Engineer: The target is an Impact N-terminal domain-containing protein from the Terrabacteria group, and the binder is an antibody Fv, VH paired with VL. Here are the sequences, numbered sequentially along each chain.
Target: MKLLNTYTLEVKKSKFICYYYEVNTVEEVKNIIESLKKEHKKARHIPYAYKIDQIIKKSDDKEPSGTSGMPILNIIEKNNLNHVLIAVVRYFGGIKLGAGGLIRAYGNAAKEGIKVN
Starting design: VH: EVQLQESGPSLVKPSQTLSLTCSVTGDSVRRNLWSWIRKFPGNKLEYMGYIMSDDQTGYHPSLKSRISITRDTSKNQYYLQLNSVTTEDTATYYCASFNKDVWGAGTTVTVSS VL: DIVLTQSPATLSVTPGDSVSLSCRASQSIDSYLHWYQQKSHESPRLLIKYASTSVSGIPSRFSGSGSGTDFTLSINSVETEDFGMYFCQQTHSDPFTFGGGTKLEIK

In silico complex, binder last:
């Protein structure tokens, strides 16, 4: 596994931290997600998506269904990425974003996060 | 196996408040995003609004002064109130879960004297 | 509000024809566009999500394409059960909105 990029997006004081990894196995994905939970103990949500050949999975991690995991997975699929994990750590900033705001924030964080130099 | 069922009056008089209930089974209204959508005569759909975590709501601007979406987690229900109805509010009303493609069967409400 | 314009309003075809339904957004909605089918006396059914992503249980003759402002639902070899209303919906910005619909009917 290899961290390819990080990107931080701030929207209405909420912080969305994208972690873009190269991964080869589902076990690597599980280890990365557990590590992010330990590093970001106060974050309430770490939605993610990954694709490893035919294995495709997403998680909203208690965000409203469809507002985070699917926007992230859409970035993976639209860019034909493979052997990748995109995870976005959210810190709530005190101002609610609405459903459209969540969809855009997670999608944009992932979209910018995959831009590797 | 999430299921949604609308209930409420089929006839409401102009200027009254339309009140509908969506009963949810197989999931909790405490989580996720829960919607109200209506279909007018002539097959036009309108996304009326939603309620999601922390009771945050989002409403269609044309309804913002008249609409309220609330929930009762102990009954696992969420509700639509539409104040000051007119005949233009005659429609089939659906409750739906966002992005799970689960809709209630719909309930037709006629606004008439 | 983001306005979704569907065309044509009505499309008359013979079973076996292949057709394309258009949805155009008043501003870019990236790929946050979804397609629904609604038959008489039924609730809407999701066909395609995020412009082109297939939905489990939907026949493969349904496909979607496009991004930004121009979107297409394609039906390869229309079957008799496909006649009904088709709606696009955007979930890019609040308020979420539907297009005006395309009626697919038998010629």
């Amino acid at each position: 596994m290899k961290l390819l990029n990080t990107y931080t997006l701030e929207v209405k004081k909420s912080k969305f931290i994208c972690y873009y990894y190269e991964v080869n196995t589902v076990e690597e994905v599980k280890n990365i997600i557990e590590s992010l939970k330990k590093e970001h103990k106060k974050a309430r949500h770490i939605p993610y998506a990954y694709k490893i050949d035919q294995i495709i999975k997403k998680s909203d991690d208690k965000e409203p269904s469809g507002t985070s995991g699917m926007p992230i997975l859409n970035i993976i699929e639209k860019n034909n990425l493979n052997h990748v994990l995109i995870a976005v750590v959210r810190y709530f900033g005190g101002i609610k974003l609405g459903a459209g705001g969540l969809i855009r924030a997670y999608g944009n964080a992932a979209k910018e996060g995959i831009k590797v130099n | 196996e999430v299921q949604l069922q609308e209930s409420g009056p089929s006839l409401v008089k102009p200027s009254q408040t339309l009140s509908l209930t969506c009963s949810v089974t197989g999931d909790s209204v405490r989580r996720n995003l829960w919607s109200w959508i209506r279909k007018f005569p002539g097959n036009k759909l309108e996304y009326m609004g939603y309620i999601m975590s922390d009771d945050q709501t989002g409403y269609h601007p044309s309804l913002k002064s008249r609409i309220s979406i609330t929930r009762d987690t102990s009954k696992n229900q969420y509700y639509l109130q539409l104040n000051s109805v007119t005949t233009e509010d005659t429609a089939t009303y659906y409750c739906a879960s966002f992005n799970k493609d689960v809709w209630g069967a719909g309930t037709t409400v006629t606004v008439s004297s | 509000d983001i306005v979704l314009t569907q065309s044509p309003a009505t499309l008359s075809v013979t079973p076996g024809d292949s057709v394309s339904l258009s949805c155009r957004a008043s501003q870019s909605i990236d790929s946050y566009l979804h397609w629904y089918q609604q038959k008489s006396h039924e609730s809407p059914r999701l066909l395609i999500k995020y412009a082109s992503t297939s939905v489990s249980g939907i026949p493969s003759r349904f496909s979607g394409s496009g991004s930004g402002t121009d979107f297409t639902l394609s039906i390869n070899s229309v079957e008799t059960e496909d006649f009904g209303m088709y709606f696009c919906q955007q979930t890019h910005s609040d308020p979420f909105t539907f297009g005006g619909g395309t009626k697919l009917e038998i010629k």
How does the design sit?

Analyst: It straddles the target's 62-67 loop, the 96-98 loop and the helices beside them. On VH, Asn32 and Asn99 reach the target's Ser65, Met52 packs on Pro64, Gly98 and Ala99, and Phe98 lies on Gly66, Thr67 and Ile103. On VL, Tyr50 packs on the target's Met70 and Asn74, Ser31 hydrogen-bonds to Asn74, His92 meets Arg104, and Phe96 covers Ala99 and Gly100. Structures and outcomes alike are calculated from the modelled interface; no experiment stands behind them.

Engineer: The first step pairs two CDR3 swaps, VH p.Phe98Ile / VL p.Phe96Arg. What happens?

Analyst: Predicted affinity falls sharply, so the starting design remains the parent. Phe98 packs on the target's Gly66, Thr67 and Ile103, and VL Phe96 on its Ala99 and Gly100. Neither replacement settles into a reliable modelled position, so there are no new contacts to read. Losing two aromatic surfaces, one of them to a charged side chain, probably matters, but the pair can't be separated.

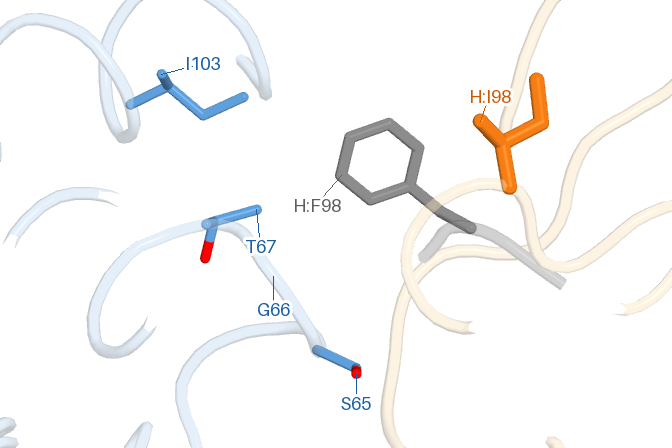
VH p.Phe98Ile near the target's Ser65, Gly66, Thr67 and Ile103, with the old side chain in gray, the new one in orange and the target in blue. The close-ups each come from a single predicted structure, whose polar contacts are dashed; the text goes by what most predictions agree on, which may be fewer bonds.

Engineer: Next is VH p.Asn32Gly, in CDR-H1. Does removing that side chain matter?

Analyst: Hardly: predicted binding is about the same, and the parent stays. Asn32's side chain hydrogen-bonds to the backbone of the target's Ser65 and packs on that residue. Glycine has no side chain to do either, and only grazes Pro64 and Ser65. The inference is that this contact, though real in the model, contributes little.

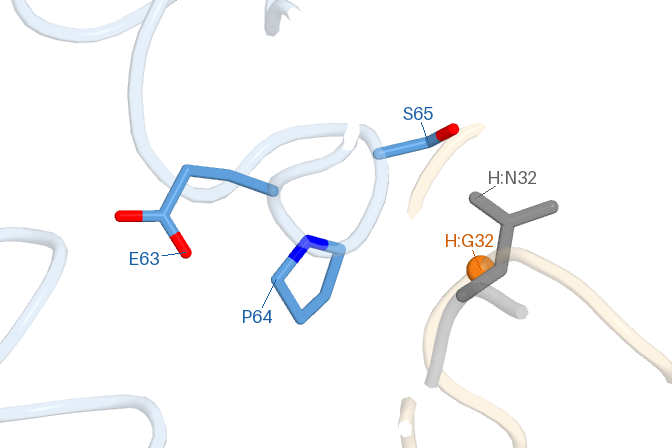
VH p.Asn32Gly beside the target's Glu63, Pro64 and Ser65.

Engineer: Then VL p.Tyr50Leu, in CDR-L2. It gives up an aromatic ring and a hydroxyl.

Analyst: It brings a predicted gain, and Leu50 joins the parent. Tyr50's side chain hydrogen-bonds to the backbone of the target's Gly66 while packing on Met70 and Asn74. Leucine loses that bond but keeps the packing, and its own backbone now hydrogen-bonds to the target's Lys78. A nonpolar side chain plausibly suits Met70 well enough to offset the lost bond.

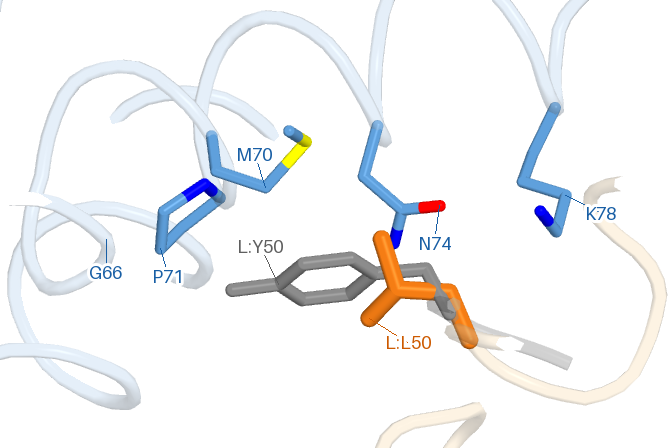
VL p.Tyr50Leu with the target's Gly66, Met70, Pro71, Asn74 and Lys78.

Engineer: The following step makes two VH swaps, p.Asn32Tyr/p.Met52Pro, in CDR-H1 and CDR-H2.

Analyst: Predicted binding is much weaker, and both are dropped. In the parent, Asn32 holds the target's Ser65 and Met52 packs on its Pro64, Gly98 and Ala99. Neither new residue finds a dependable modelled position. Proline is rigid and shorter than methionine, which may cost the packing at 52, but tyrosine's bulk at 32 could equally contribute.

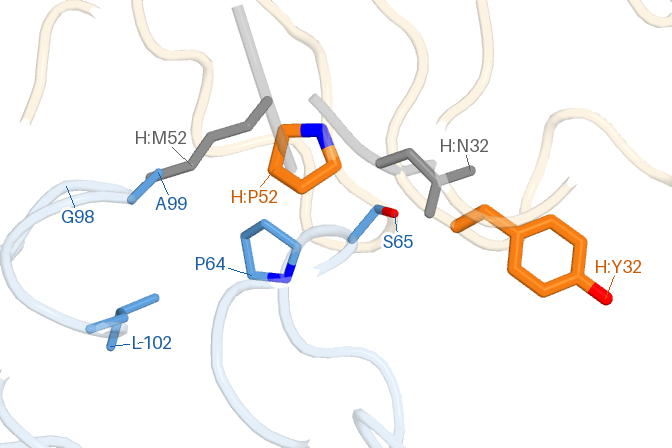
VH p.Asn32Tyr/p.Met52Pro around the target's Pro64, Ser65, Gly98, Ala99 and Leu102.

Engineer: Now a triple: VH p.Ser53Asn/p.Asn99Gly with VL p.His92Tyr.

Analyst: Predicted affinity rises, and all three swaps enter the parent. In CDR-H2, Ser53 only grazes the target's Pro64, whereas Asn53 packs on it and hydrogen-bonds to the backbone of Lys62. In CDR-H3, Gly99 gives up Asn99's hydrogen bond and packing at Ser65. In CDR-L3, Tyr92 keeps histidine's backbone hydrogen bond to Arg104 and its packing there, though neighboring VL Ser93 loses its own bond to Arg104. Asn53's new contacts are a plausible source of the gain, but nothing isolates them.

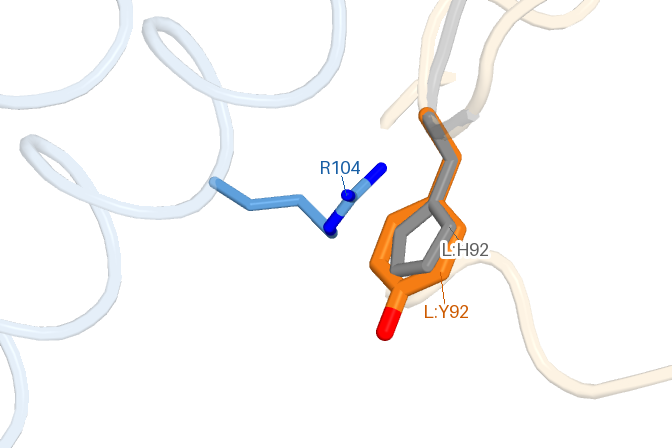
VL p.His92Tyr at the target's Arg104.

Engineer: VH p.Met52Phe comes next, a larger nonpolar residue at the CDR-H2 position.

Analyst: This one is expected to hurt, so Met52 stays. Phenylalanine retains the packing on the target's Pro64 and Gly98 and even adds Leu102. Elsewhere, VL Thr53 loses a hydrogen bond to the target's Lys78. More contact at 52 doesn't bring a better result; the rigid ring may simply fit less comfortably than flexible methionine.

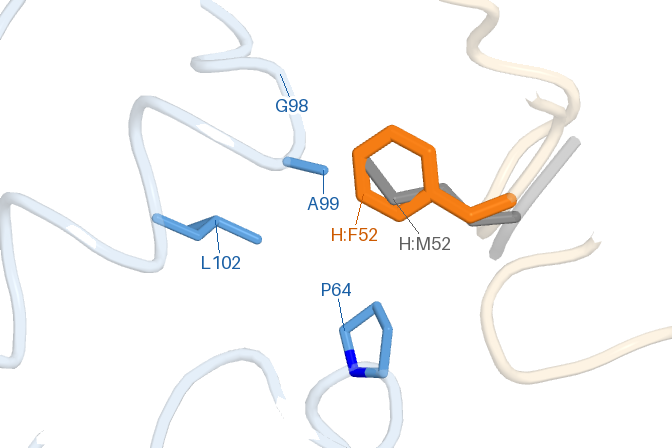
VH p.Met52Phe near the target's Pro64, Gly98, Ala99 and Leu102.

Engineer: What about two acidic swaps in CDR-L3, VL p.Thr91Asp/p.Asp94Glu?

Analyst: A large predicted loss, and the parent is unchanged. Thr91 and its replacement both merely brush the target's Ile103. Asp94's side chain hydrogen-bonds to the backbone of Gly100; Glu94 keeps that bond, adds one to Ala99 and packs on Gly100. The listed contacts therefore don't explain the drop. An added negative charge beside nonpolar Ile103 is one possible cause.

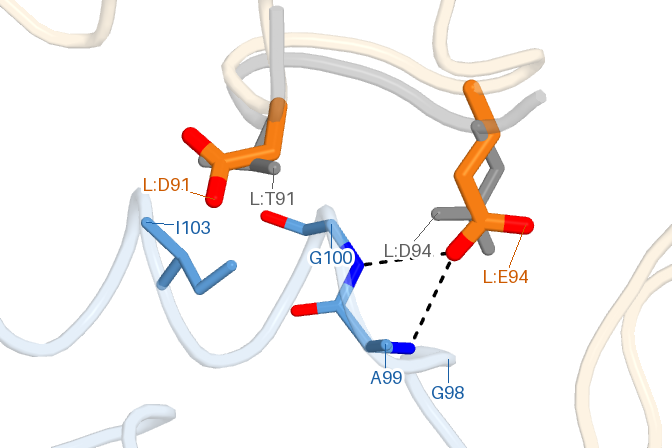
VL p.Thr91Asp/p.Asp94Glu by the target's Gly98, Ala99, Gly100 and Ile103.

Engineer: The next step combines VH p.Asn32Met with VL p.Leu50Phe/p.Phe96Thr.

Analyst: Predicted binding is far weaker, and none is kept. Met32 still packs on the target's Ser65 but loses the hydrogen bond. Phe50 packs more widely, on Met70, Pro71, Asn74 and Ile103, yet its backbone bond to Lys78 is gone. Thr96 holds no steady contact where Phe96 covers Ala99 and Gly100. That lost aromatic packing is a likely contributor, though the three swaps can't be untangled.

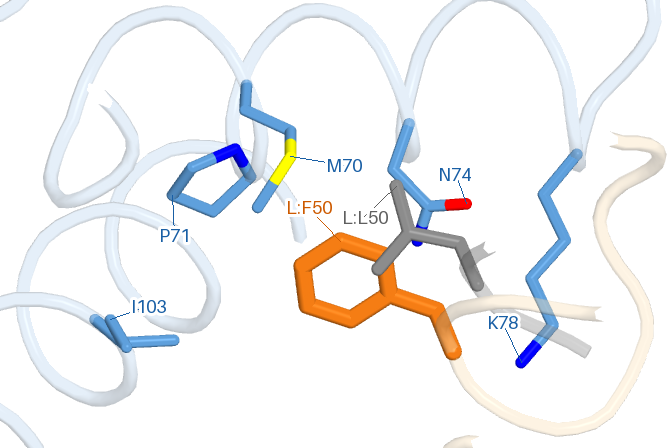
VL p.Leu50Phe with the target's Met70, Pro71, Asn74, Lys78 and Ile103.

Engineer: VH p.Gln56Met, in CDR-H2, trades a polar side chain for a nonpolar one.

Analyst: Predicted affinity barely moves, and Gln56 stays. Both residues pack on the target's Lys96, and Met52 nearby picks up packing on Leu102. Lysine's long carbon chain can probably accept either neighbor.

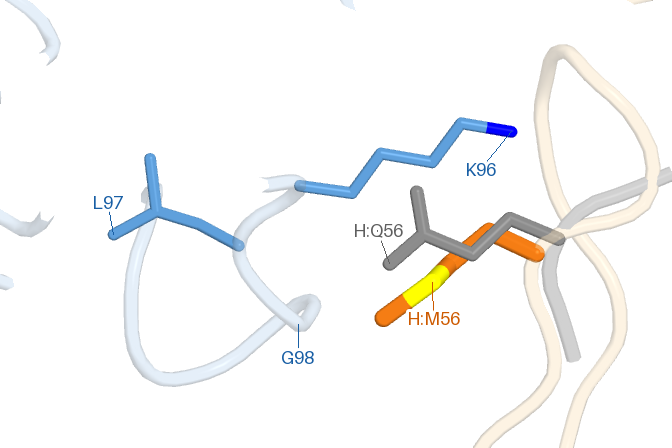
VH p.Gln56Met beside the target's Lys96, Leu97 and Gly98.

Engineer: And VH p.Leu33Met together with VL p.Tyr92Gly?

Analyst: Together they bring a large predicted loss, so both are rejected. In CDR-H1, Met33 packs on the target's Ala99, which Leu33 only grazes in this parent. In CDR-L3, Gly92 keeps the backbone hydrogen bond to Arg104 but has no side chain to pack there. VH Asn32 also loses its packing on Ser65. The missing tyrosine is the more obvious deficit, although the step doesn't test it alone.

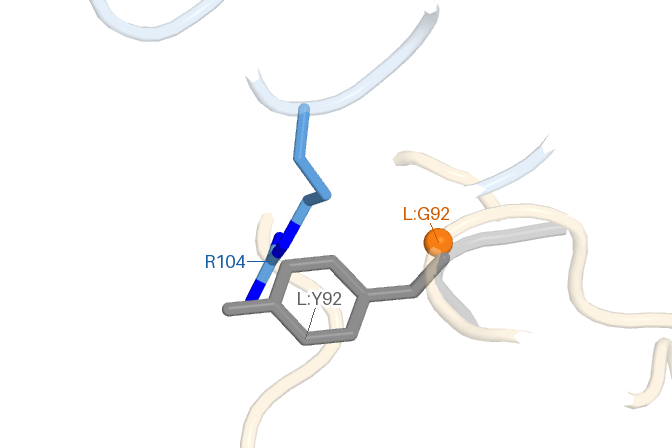
VL p.Tyr92Gly at the target's Arg104.

Engineer: Now two VL swaps, p.Ser31Asp/p.Leu50Tyr. The second puts back the original tyrosine.

Analyst: Predicted binding is stronger, and both are carried forward. In CDR-L1, Asp31 keeps serine's hydrogen bond to the target's Asn74 and adds a salt bridge with Lys78. Tyr50 matches leucine's packing on Met70 and Asn74 and its backbone bond to Lys78. Opposite charges meeting at Lys78 offer a sensible reason, but the swaps aren't tested separately.

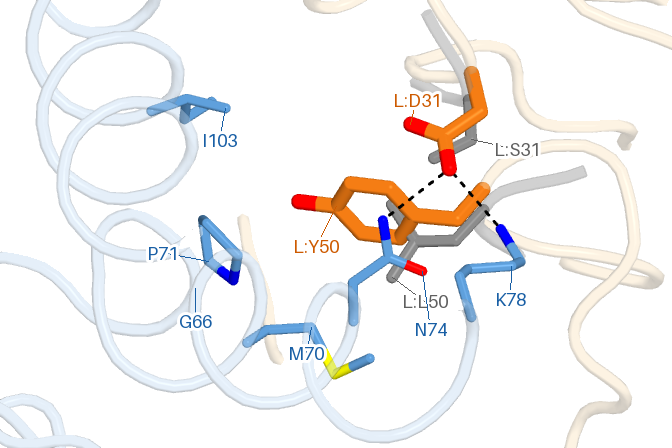
VL p.Ser31Asp/p.Leu50Tyr around the target's Gly66, Met70, Pro71, Asn74, Lys78 and Ile103.

Engineer: A triple follows: VH p.Arg31Asp/p.Leu33Asn with VL p.Tyr50Phe.

Analyst: Predicted affinity drops heavily, and the parent stands. Position 31 only grazes the target either way. Asn33 trades leucine's packing on Ala99 for packing on Pro64 and a hydrogen bond to the backbone of Ser65, while VH Asn32 loses its own bond there. Phe50 keeps all of Tyr50's contacts. Placing a polar residue at 33 may be the costly part, but that remains unproven.

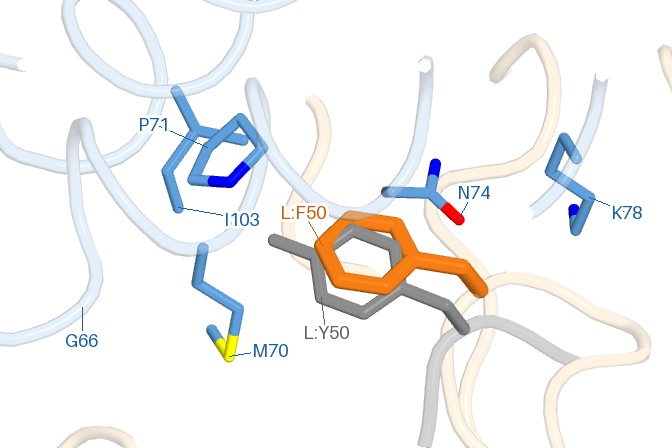
VL p.Tyr50Phe with the target's Gly66, Met70, Pro71, Asn74, Lys78 and Ile103.

Engineer: VL p.Ser52Asn is a single swap in CDR-L2. Does the larger polar side chain find anything?

Analyst: No, predicted binding is essentially level, and Ser52 remains. Serine and asparagine alike just skim the target's Lys78, so the extra size creates no firm contact.

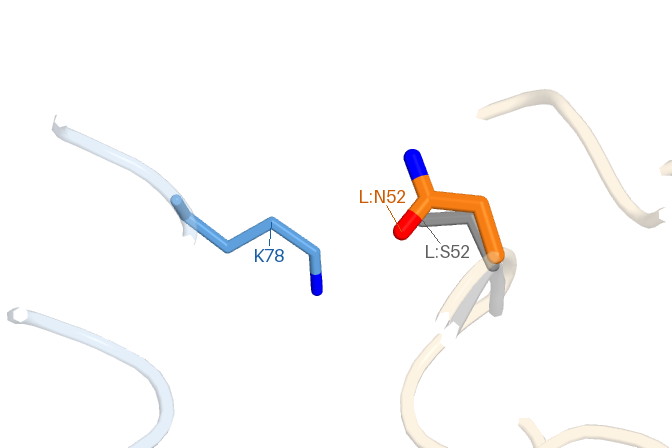
VL p.Ser52Asn near the target's Lys78.

Engineer: Then VH p.Met52Asn with VL p.Asp31Asn.

Analyst: The pair is expected to hurt badly, and neither is adopted. Met52 packs on the target's Pro64, Gly98 and Leu102; Asn52 only grazes Pro64. Asn31 keeps the hydrogen bond to Asn74 but, being neutral, loses the salt bridge with Lys78. Lost nonpolar packing and lost charge pairing are both credible causes, in unknown proportion.

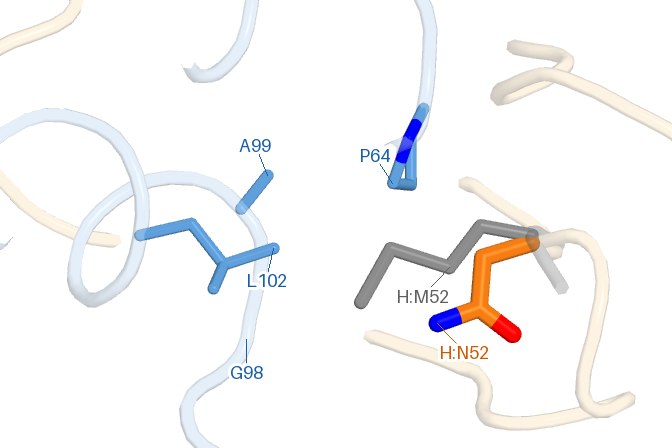
VH p.Met52Asn by the target's Pro64, Gly98, Ala99 and Leu102.

Engineer: Another triple: VH p.Asn32Gln with VL p.Tyr50Met/p.Tyr92Ile.

Analyst: Predicted binding is weaker, so the parent holds. Gln32 keeps the hydrogen bond to the backbone of the target's Ser65 but not the packing. Met50 and Ile92 reproduce their predecessors' listed contacts. Nearby, VL Lys49 loses Met70, and VL Tyr32 shifts from Arg104 to Pro71. Losing two aromatic side chains may play a part, but the contacts settle little.

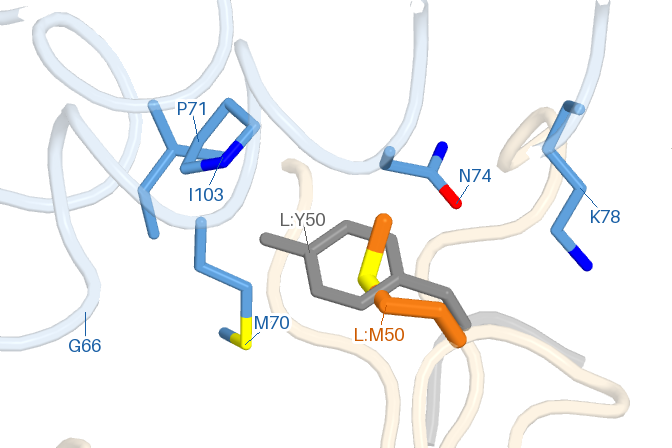
VL p.Tyr50Met with the target's Gly66, Met70, Pro71, Asn74, Lys78 and Ile103.

Engineer: And VH p.Gln56Met, back again, joined by VL p.Tyr50Asn?

Analyst: Predicted affinity falls steeply, and both are set aside. Met56 packs on the target's Lys96 and adds Leu97. Asn50 keeps Asn74 and the backbone bond to Lys78 but loses Met70. Since p.Gln56Met alone is nearly neutral in an earlier parent, suspicion falls on Asn50, a small polar residue facing nonpolar Met70.

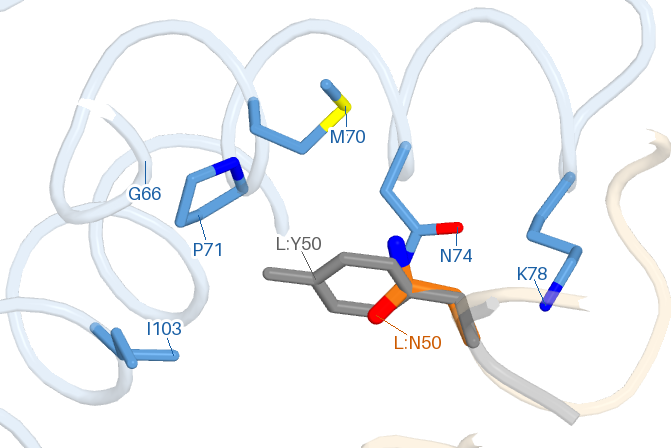
VL p.Tyr50Asn around the target's Gly66, Met70, Pro71, Asn74, Lys78 and Ile103.

Engineer: That was the last step. Which design comes out best?

Analyst: The parent set by VL p.Ser31Asp/p.Leu50Tyr. Relative to the start, it carries VH p.Ser53Asn/p.Asn99Gly and VL p.Ser31Asp/p.His92Tyr, with VL Tyr50 restored. Its predicted binding is far stronger than the starting design's.
Final design: VH: EVQLQESGPSLVKPSQTLSLTCSVTGDSVRRNLWSWIRKFPGNKLEYMGYIMNDDQTGYHPSLKSRISITRDTSKNQYYLQLNSVTTEDTATYYCASFGKDVWGAGTTVTVSS VL: DIVLTQSPATLSVTPGDSVSLSCRASQSIDDYLHWYQQKSHESPRLLIKYASTSVSGIPSRFSGSGSGTDFTLSINSVETEDFGMYFCQQTYSDPFTFGGGTKLEIK

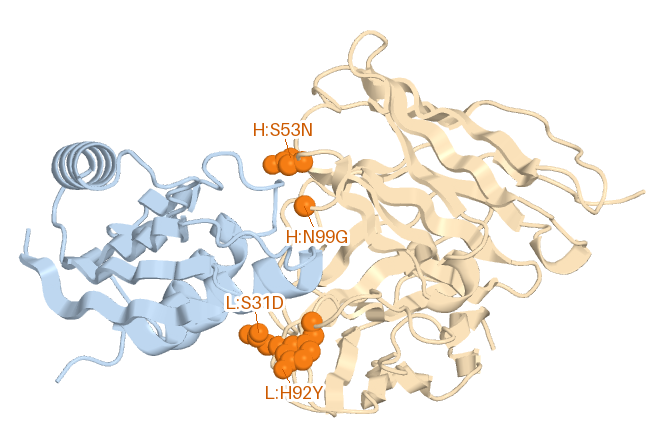
The whole final complex, with the target in pale blue, the binder in pale orange and the side chains that differ from the start as orange spheres.

Engineer: So what does this target want from a binder?

Analyst: The predictions favor nonpolar packing at the center, framed by polar and charged contacts. At VH 52, flexible methionine is preferred over phenylalanine, and proline or asparagine appears only in steps that lose heavily. Aromatic residues at VH 98 and VL 96 look valuable against Ile103 and the Ala99-Gly100 surface, though every test there is combined. VH 33 probably wants to stay nonpolar.

At VL 50, tyrosine and leucine both serve in strong parents; asparagine looks poorly suited to Met70. Acidic Asp31 on VL pairs well with Lys78, and VL Tyr92 offers packing on Arg104 that glycine can't. VH Asn53 is worth keeping for Lys62 and Pro64, with its individual benefit still unresolved.

VH 32 tolerates glycine, VH 56 accepts glutamine or methionine, and VL 52 accepts serine or asparagine, so those positions offer freedom more than gain. The predictions advise against added acid around VL 91 and 94, and against judging a swap by its contacts alone: VH p.Met52Phe gains packing and still loses ground.